The target was a DUF192 domain-containing protein from Actinomycetes, possibly a single domain of it.

Target sequence: MKLHNGRGWLKKDGTRIAPLEVAASHKKRTRGLLGRNGVEGAFLISPCSGVHTFQMRFPLDVAYLDRSWTVIAIVRMKRNRLGRNRLRARHVLEAEWGALERWGVSRGDRLEIEYDATR

Starting nanobody (VHH), numbered sequentially along the chain: DVQLQESGGGLVQAGGSLRLSCAASGSITDSTPLGWWRQAPGKEREFVARIMRSGSTGLADSVKGRFTISIDSAENTLALQMNRLKPEDTAVYYCFAFLFRNYWGQGTQVTVSS

Predicted starting complex, target first:
């Protein structure tokens, strides 16, 4: 499935669990959440297999997802940190500190995305 | 997509200076962190310095006041000026870039003798 920039919903077990923003273009993927004071919901960077928080204004919850959209790792990252490479990762999901736990997202979960309807 | 090549390592006496360079190529943007990490024998790789092409820099506490990181945009070259070197600075120094994942150079040896 080909991803594109857009907004929608993060889903688990068929249920919408958070609003979603997708960064799929080179420009949006390199920018990430830089320059922002926070994030409402989930921010997906795809394709992507690493994460950094240099120049971030806030700390992050991070989920690494494999090609099957399965959560293979969850880390909490303070600002000005570098994550390690994860060979199986294909997507990176970012959220505010503590959000993944509040949404019930755990390692081994299979996630889905749903784009907002196009008119 | 990023290629990194370090140079400038060598043997230097304590108190001396050394300048490392890293030629970087690939799809690097203003949001791409660049920097230096090092690994001493028997230790984990540790952060030394970073720079964003926008000008923001960061240094490890152990090297503040002694090391300076810079970038020459015209030559796309990352530099680490290392002054007042100590034997504890002995390590392999790796040039580093992040573009959707971590990229590392092959490393250059810095040896500081007493």
């Amino acid at each position: 499935m080909k991803l594109h920039n857009g907004r929608g919903w993060l889903k688990k077990d068929g249920t919408r669990i958070a609003p979603l923003e997708v960064a799929a273009s080179h420009k949006k993927r390199t920018r990430g959440l830089l320059g922002r004071n926070g994030v409402e919901g989930a921010f997906l960077i795809s394709p992507c297999s690493g994460v950094h928080t240099f120049q971030m204004r806030f700390p992050l919850d991070v989920a690494y997802l494999d090609r099957s959209w399965t959560v293979i790792a969850i880390v909490r990252m303070k600002r000005n940190r570098l994550g390690r490479n994860r060979l199986r990762a294909r997507h990176v999901l970012e959220a505010e500190w503590g959000a993944l736990e509040r949404w019930g997202v755990s390692r081994g979960d299979r996630l889905e995305i749903e784009y907002d309807a196009t008119r | 997509d990023v290629q990194l090549q370090e140079s400038g390592g060598g043997l230097v006496q304590a108190g001396g200076s050394l300048r490392l360079s890293c030629a970087a190529s690939g799809s690097i943007t203003d949001s791409t962190p660049l920097g230096w990490w090092r690994q001493a024998p028997g230790k984990e790789r540790e952060f030394v310095a970073r720079i964003m092409r926008s000008g923001s820099t960061g240094l490890a506490d152990s090297v503040k006041g002694r090391f300076t990181i810079s970038i020459d945009s015209a030559e796309n070259t990352l530099a680490l000026q290392m002054n007042r070197l100590k034997p504890e600075d002995t390590a392999v120094y790796y040039c580093f870039a992040f573009l959707f994942r971590n990229y590392w150079g092959q490393g250059t040896q810095v040896t500081v003798s007493s």

Everything said here about structures and binding came from computational prediction rather than measurement.

The binder substitution p.Ser31Leu was likely an improvement. Ser31, in CDR1, had only grazed the target's Thr30, Arg31, Leu34 and His52, and the leucine made no steady contact at all. Elsewhere, the binder's framework residue Trp37 came to rest against target Phe54. Any benefit was therefore probably indirect, perhaps a change in how the loop sat, since the leucine's own contacts could not explain it. This mutant became the working design.

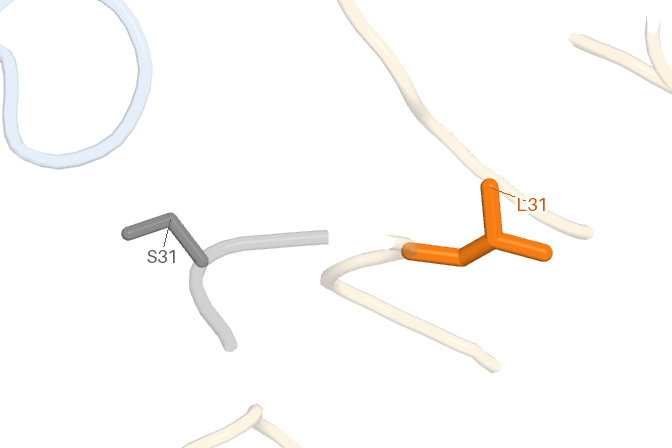
The site of p.Ser31Leu, with the old binder laid onto the new pose and the old side chain gray, the new orange and target residues blue in the close-ups, though none is near enough to appear here. These views use one predicted model apiece and draw its polar contacts as dashes; some don't hold up in repeat predictions, and the text doesn't count them.

In terms of predicted binding, p.Met52Asp was a step backward from the working design. Met52, in CDR2, had lain against the target's Phe54 and Gln55. Aspartate stayed on Gln55 and hydrogen-bonded to it, but no longer reached Phe54. A short, charged side chain is a poor partner for an aromatic ring, and the new bond apparently did not repay the lost nonpolar contact. Met52 was kept.

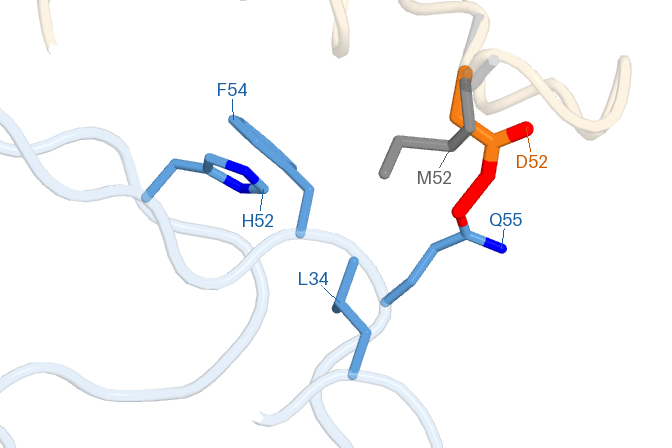
The p.Met52Asp substitution with target Leu34, His52, Phe54 and Gln55.

With p.Phe100Thr, modelled binding suffered badly. Phe100, in CDR3, had packed against the target's His26, Arg29 and Cys48 while its main chain hydrogen-bonded to the main chain of Ser49 and Gly50. Threonine preserved that pairing and still touched Arg29 and Cys48. It let go of His26, which binder Leu99 picked up, and Trp37 parted from target Phe54. The small, polar side chain probably buried too little surface, and Phe100 stayed.

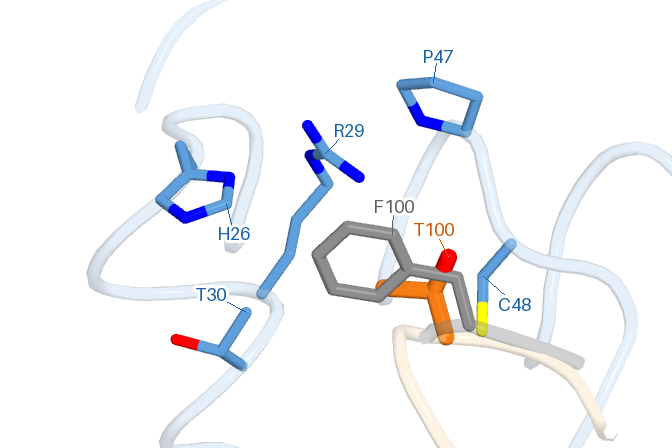
The p.Phe100Thr substitution with target His26, Arg29, Thr30, Pro47 and Cys48.

For p.Met52Phe/p.Asn102Ser, the predicted affinity was compromised. Phe52 met the same target residues as the methionine, Phe54 and Gln55. In CDR3, Asn102 had packed against the target's Leu82 and Asn85, with a side-chain hydrogen bond to the backbone of Gly83 and a main-chain one to Asn85. Serine retained only the bond to Asn85. Binder Phe98 gained contact with Leu82, while Trp37 lost Phe54. The losses at position 102 were a plausible cause, but the substitutions could not be judged separately, and neither was adopted.

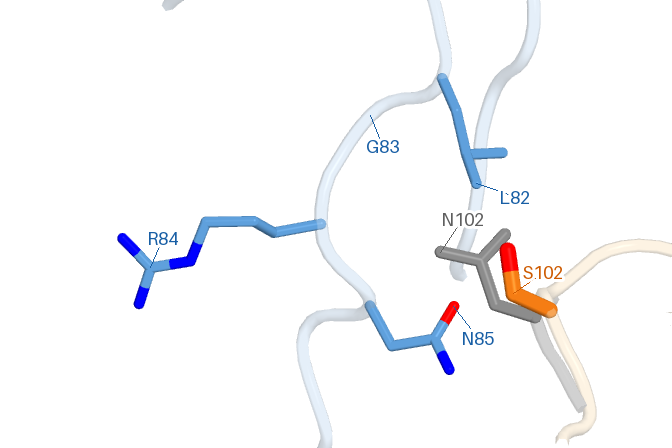
The p.Asn102Ser substitution with target Leu82, Gly83, Arg84 and Asn85.

With p.Phe96Lys, affinity for the target was expected to decrease sharply. Phe96, at the base of CDR3, had sat against target Leu82, as had the framework residues Trp37 and Trp104. The lysine mutant could not be placed on the target with confidence, so there were no new contacts to read. Putting a charge into this hydrophobic cluster would presumably be costly, and the mutant was dropped.

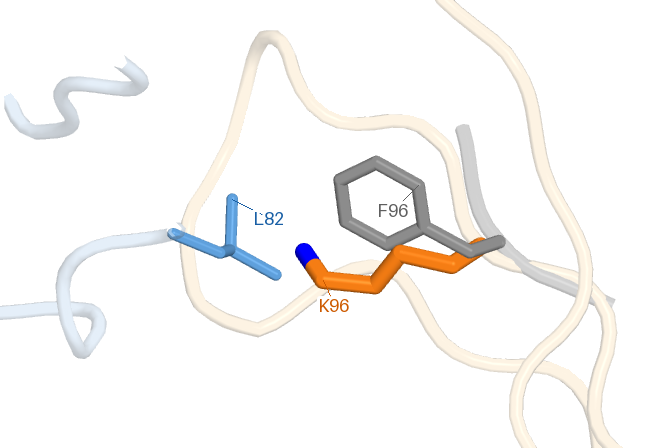
The p.Phe96Lys mutant laid onto the earlier design's pose, with target Leu82.

For the p.Leu99Ile mutant, computed affinity fell relative to the working design. Leu99, in CDR3, had only brushed target His26, and isoleucine just as lightly brushed His26 and Thr30. The contact between binder Trp37 and target Phe54 disappeared. The local contacts explained little, although a β-branched residue might have disturbed the loop between Phe98 and Phe100. Leucine was retained.

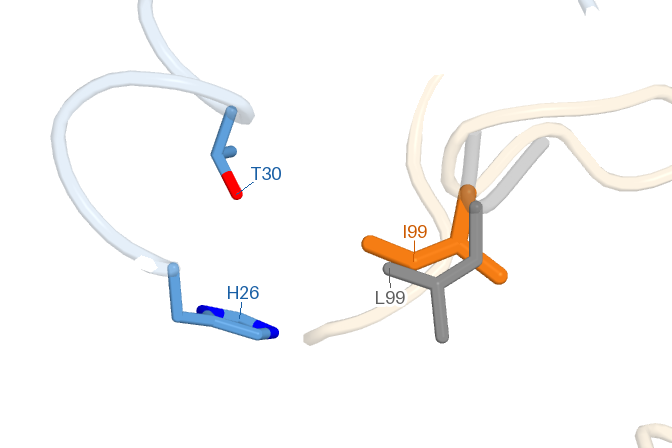
The p.Leu99Ile substitution with target His26 and Thr30.

The substitution p.Pro33Val was likely a gain. In the working design, Pro33 of CDR1 had packed against target His52 alone. Valine reached both His52 and Phe54, and the neighboring binder residue Thr32 settled against target Thr30. A compact, branched hydrophobic side chain seemed to suit these two rings, and removing the proline may also have let the loop lie closer. Val33 joined Leu31 in the working design.

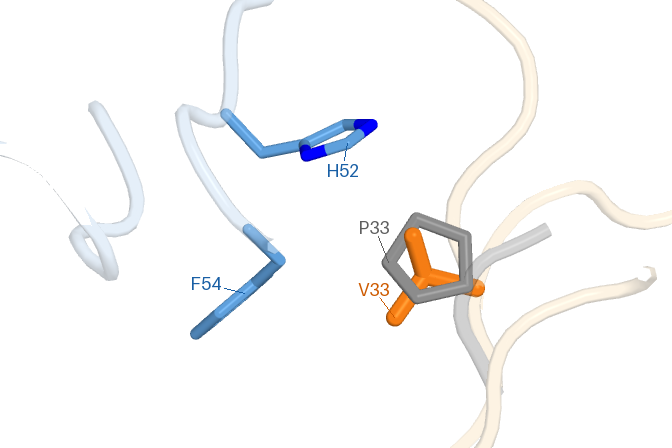
The p.Pro33Val substitution with target His52 and Phe54.

As for predicted binding, p.Phe98Met/p.Asn102Tyr was a long step backward. Methionine covered the same target residues as Phe98 in CDR3, namely Gly50, Val51 and His52. Tyr102 spread across the target's Gly50 and Leu82 through Asn85, and hydrogen-bonded to the backbone of Val51 and Gly83, but lacked the asparagine's main-chain bond to Asn85. Elsewhere, Trp37 left target Phe54, Trp104 left Leu82, and binder Ser56 lost its hydrogen bond to Gln55. The bulky tyrosine may have gained its contacts by displacing the rest of the binder, although the methionine could also have been responsible. Both were discarded.

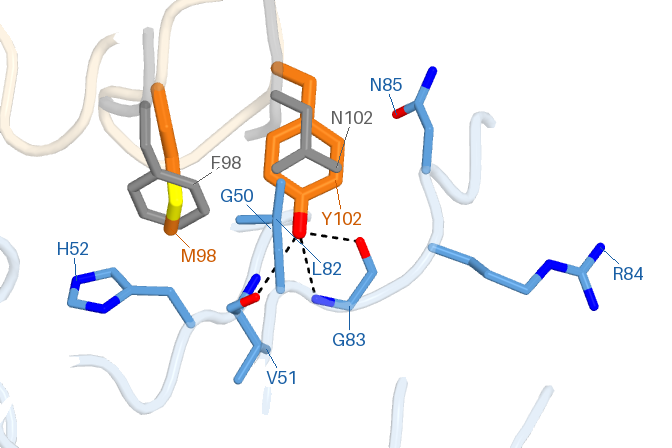
The p.Phe98Met/p.Asn102Tyr substitutions with target Gly50, Val51, His52, Leu82, Gly83, Arg84 and Asn85.

When p.Phe98Tyr was introduced, modelled binding suffered heavily. The ring still lay on the target's Gly50, Val51 and His52, and the tyrosine added a hydrogen bond to the backbone of Gly50, while Trp37 lost target Phe54. So large a penalty was not obvious from the contacts. Perhaps the site was too snug for a hydroxyl, or stripping water from it cost more than the bond returned. Phe98 remained.

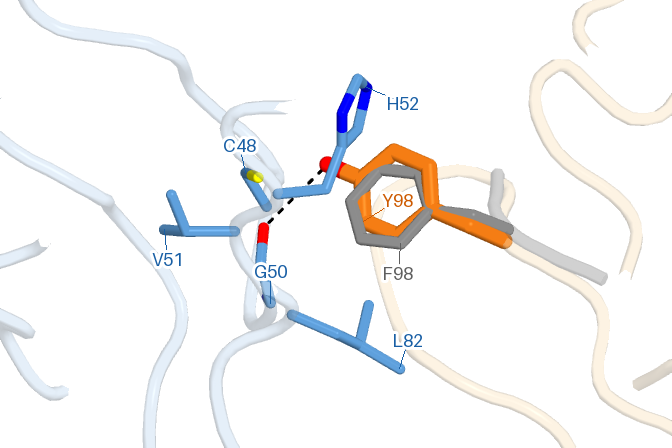
The p.Phe98Tyr substitution with target Cys48, Gly50, Val51, His52 and Leu82.

The predicted affinity of p.Asn102Asp was severely compromised. Aspartate still touched target Asn85, but lost the packing on Leu82 and the hydrogen bonds to Gly83 and Asn85. Binder Phe98 picked up Leu82, and Trp37 came away from Phe54. Although nearly the same shape as asparagine, a charged aspartate cannot donate a side-chain hydrogen bond to a backbone carbonyl and is costlier to bury, which probably accounted for the result. It was not carried forward.

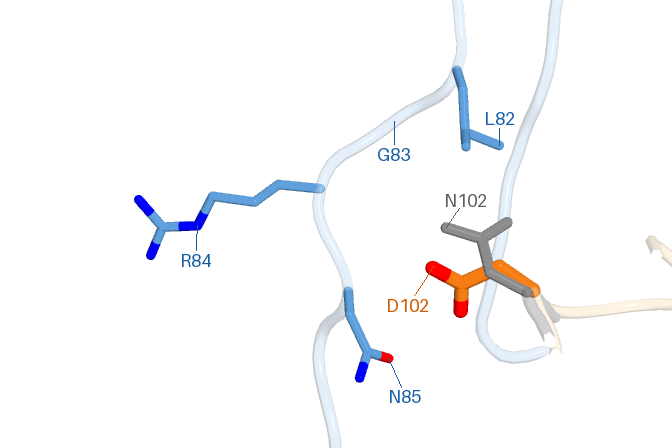
The p.Asn102Asp substitution with target Leu82, Gly83, Arg84 and Asn85.

With p.Asn102Pro, affinity was expected to decrease. Proline preserved the packing against target Leu82 and Asn85 but made none of the asparagine's hydrogen bonds. Binder Phe47 took up contact with target Phe54 as Trp37 lost it, and Phe98 again reached Leu82. Packing alone appeared insufficient at this position, though it fared less badly than the charged replacement had. Asn102 was kept.

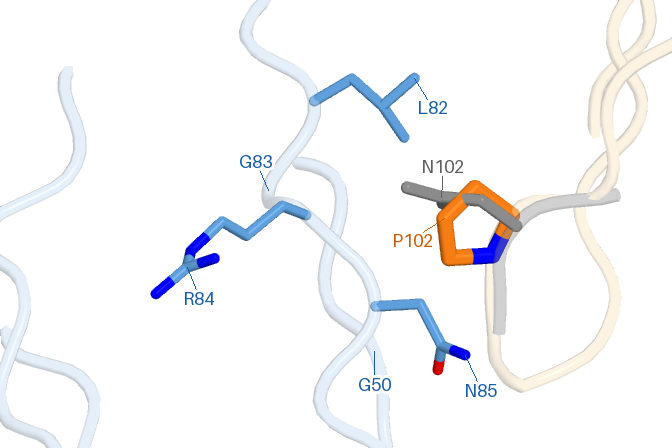
The p.Asn102Pro substitution with target Gly50, Leu82, Gly83, Arg84 and Asn85.

For the p.Asn102Gln mutant, computed affinity fell below that of the working design. Glutamine kept the packing on target Leu82 and Asn85 and the hydrogen bond to the backbone of Gly83, and binder Phe98 gained Leu82. The main-chain bond to Asn85, however, was missing. The extra methylene may have prevented the side chain and main chain from engaging together, suggesting that length mattered as well as the amide. The working design was unchanged.

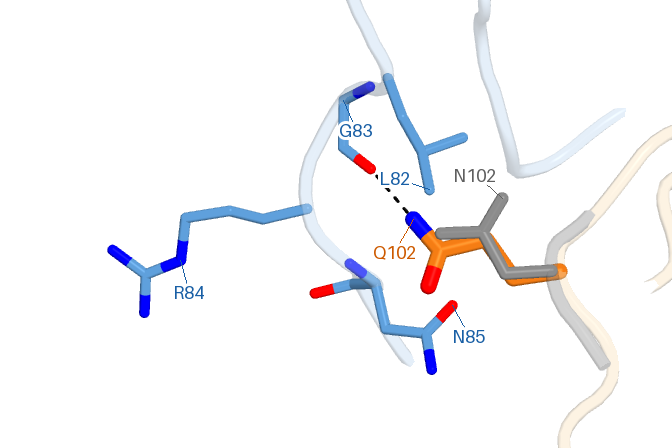
The p.Asn102Gln substitution with target Leu82, Gly83, Arg84 and Asn85.

The combination p.Thr32Leu/p.Phe98Tyr was likely a major setback. Leu32, in CDR1, rested on target Thr30 as the threonine had. Tyr98 again lay over Gly50, Val51 and His52 and bonded to the backbone of Gly50. Since the tyrosine alone had already fared very poorly, it was sufficient to explain the result. The leucine did not rescue it, but its own effect remained unknown, and neither was kept.

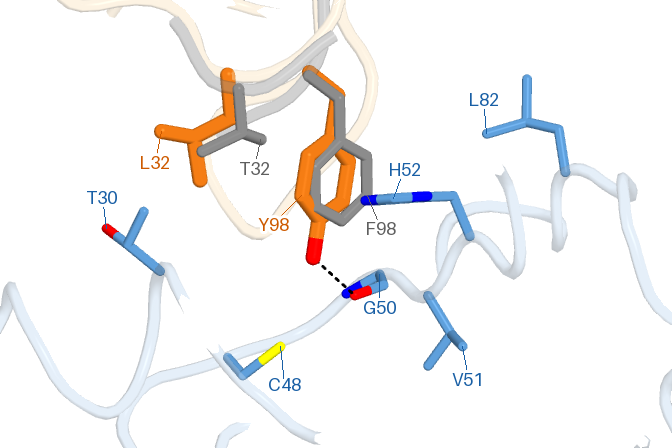
The p.Thr32Leu/p.Phe98Tyr substitutions with target Thr30, Cys48, Gly50, Val51, His52 and Leu82.

In terms of predicted binding, p.Phe100Leu was neither a clear gain nor a clear loss. Leucine gave up the phenylalanine's contact with target His26 but held on to Arg29, Thr30 and Cys48, along with the main-chain pairing to Ser49 and Gly50. Set beside the threonine mutant, this suggested that the position needed a sizeable hydrophobic side chain, and that aromaticity and the His26 contact were dispensable. The working design kept Phe100.

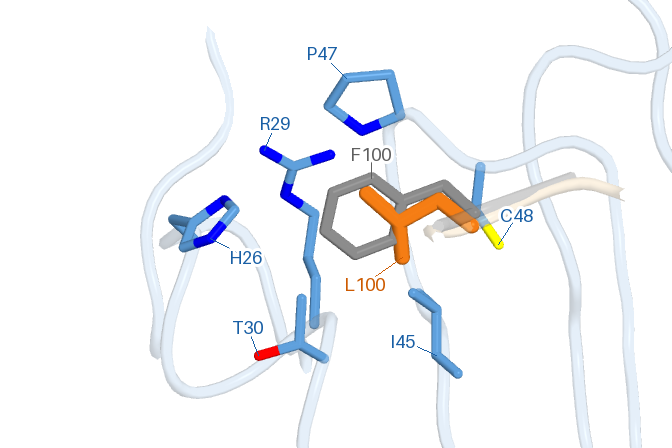
The p.Phe100Leu substitution with target His26, Arg29, Thr30, Ile45, Pro47 and Cys48.

With p.Val33Lys, modelled binding suffered greatly. Valine had nestled against the target's His52 and Phe54, whereas the lysine mutant yielded no reliable arrangement of the complex. A long, charged side chain was probably hard to accommodate in a space that had accepted the compact, nonpolar proline and valine. Val33 stayed.

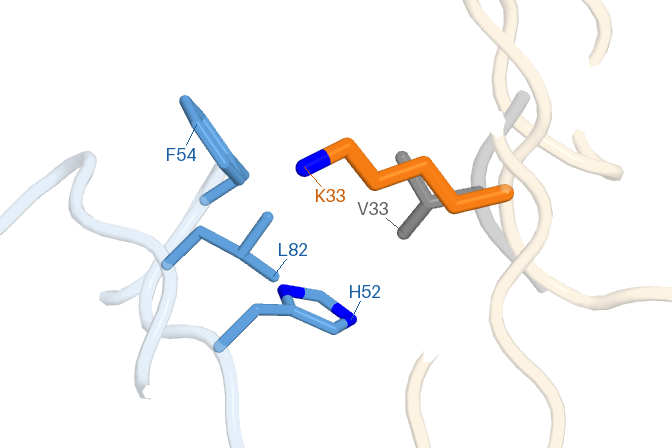
The p.Val33Lys substitution with target His52, Phe54 and Leu82.

For p.Phe100Pro, the predicted affinity was badly compromised. Phe100 had provided both packing, against target His26, Arg29, Thr30 and Cys48, and main-chain hydrogen bonds to Ser49 and Gly50. With proline, no trustworthy binding mode emerged. Proline has no backbone NH, restricts the loop's conformation and offers less bulk, so it plausibly undermined both roles at once. It was rejected.

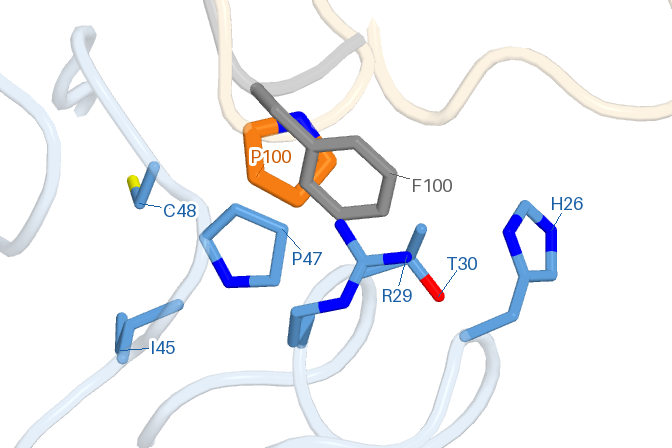
The p.Phe100Pro substitution with target His26, Arg29, Thr30, Ile45, Pro47 and Cys48.

With p.Ser56Ile, affinity was expected to stay about where it was. Ser56, in CDR2, had hydrogen-bonded to target Gln55, and isoleucine packed against that residue instead. Either the two interactions were of similar worth or this position contributed little. The serine was left in place.

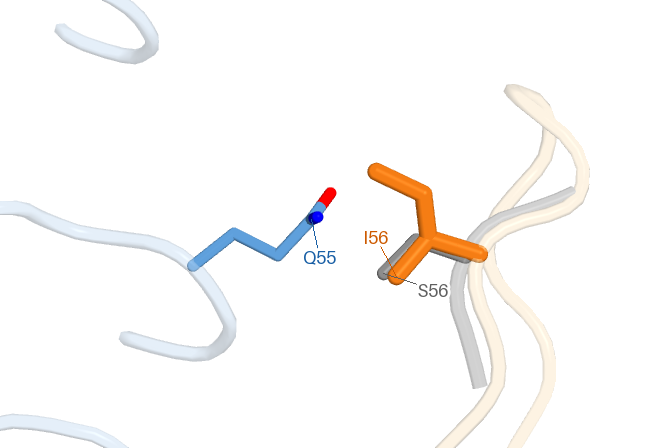
The p.Ser56Ile substitution with target Gln55.

For the p.Ser56Asp/p.Phe96Leu mutant, computed affinity rose relative to the working design. Asp56 hydrogen-bonded to target Gln55, as serine had, and also packed against it; a carboxylate is a good acceptor for a glutamine amide. Leu96 maintained the phenylalanine's contact with target Leu82, preserving the hydrophobic character that lysine had removed. Neither substitution was tested alone, so the gain could not be assigned to either, and both were carried forward.

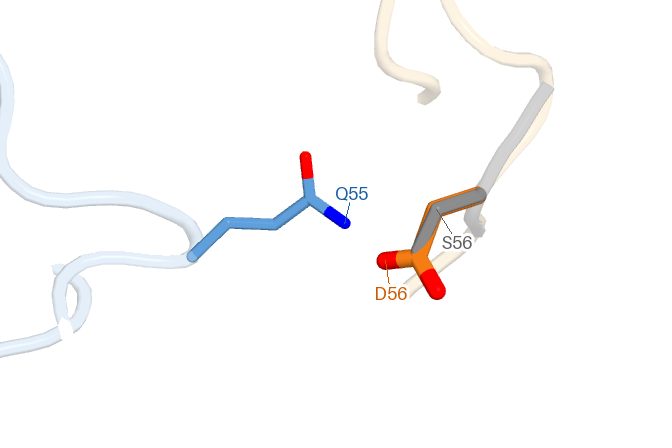
The p.Ser56Asp substitution with target Gln55.

The best design overall was thus p.Ser31Leu/p.Pro33Val/p.Ser56Asp/p.Phe96Leu. It was predicted to bind far better than the starting nanobody, and its interface was modelled with confidence.

Final sequence: DVQLQESGGGLVQAGGSLRLSCAASGSITDLTVLGWWRQAPGKEREFVARIMRSGDTGLADSVKGRFTISIDSAENTLALQMNRLKPEDTAVYYCLAFLFRNYWGQGTQVTVSS

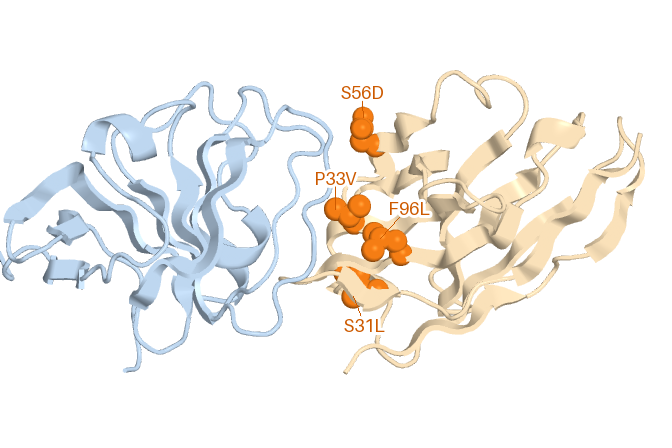
The whole final complex, with the target pale blue, the binder pale orange and the side chains that differ from the start shown as orange spheres.

Taken together, the predictions favored a mostly hydrophobic binder surface held in register by backbone hydrogen bonds, with CDR3 carrying much of the interface. Binder position 100 needed a large nonpolar side chain, phenylalanine or leucine, against target Arg29, Thr30 and Cys48, and a main chain free to pair with Ser49 and Gly50. Position 98 did best as phenylalanine over Gly50, Val51 and His52. Position 102 preferred asparagine, the only residue tried that bonded to both Gly83 and Asn85.

Around that core, target Leu82 was suited by leucine or phenylalanine at binder position 96, flanked by Trp37 and Trp104. The target's His52 and Phe54 favored a compact valine at position 33, with binder Trp37, Arg50 and Met52 also covering Phe54. Position 56, facing Gln55, was more permissive, accepting serine, isoleucine or, alongside Leu96, aspartate. Leucine was preferred at positions 31 and 99, for reasons the contacts left unclear.

The predictions disfavored lysine at binder positions 33 and 96, aspartate at 52, threonine or proline at 100, tyrosine at 98, and every replacement tried for Asn102. A new hydrogen bond was no guarantee of better modelled binding, particularly where it came at the expense of nonpolar packing.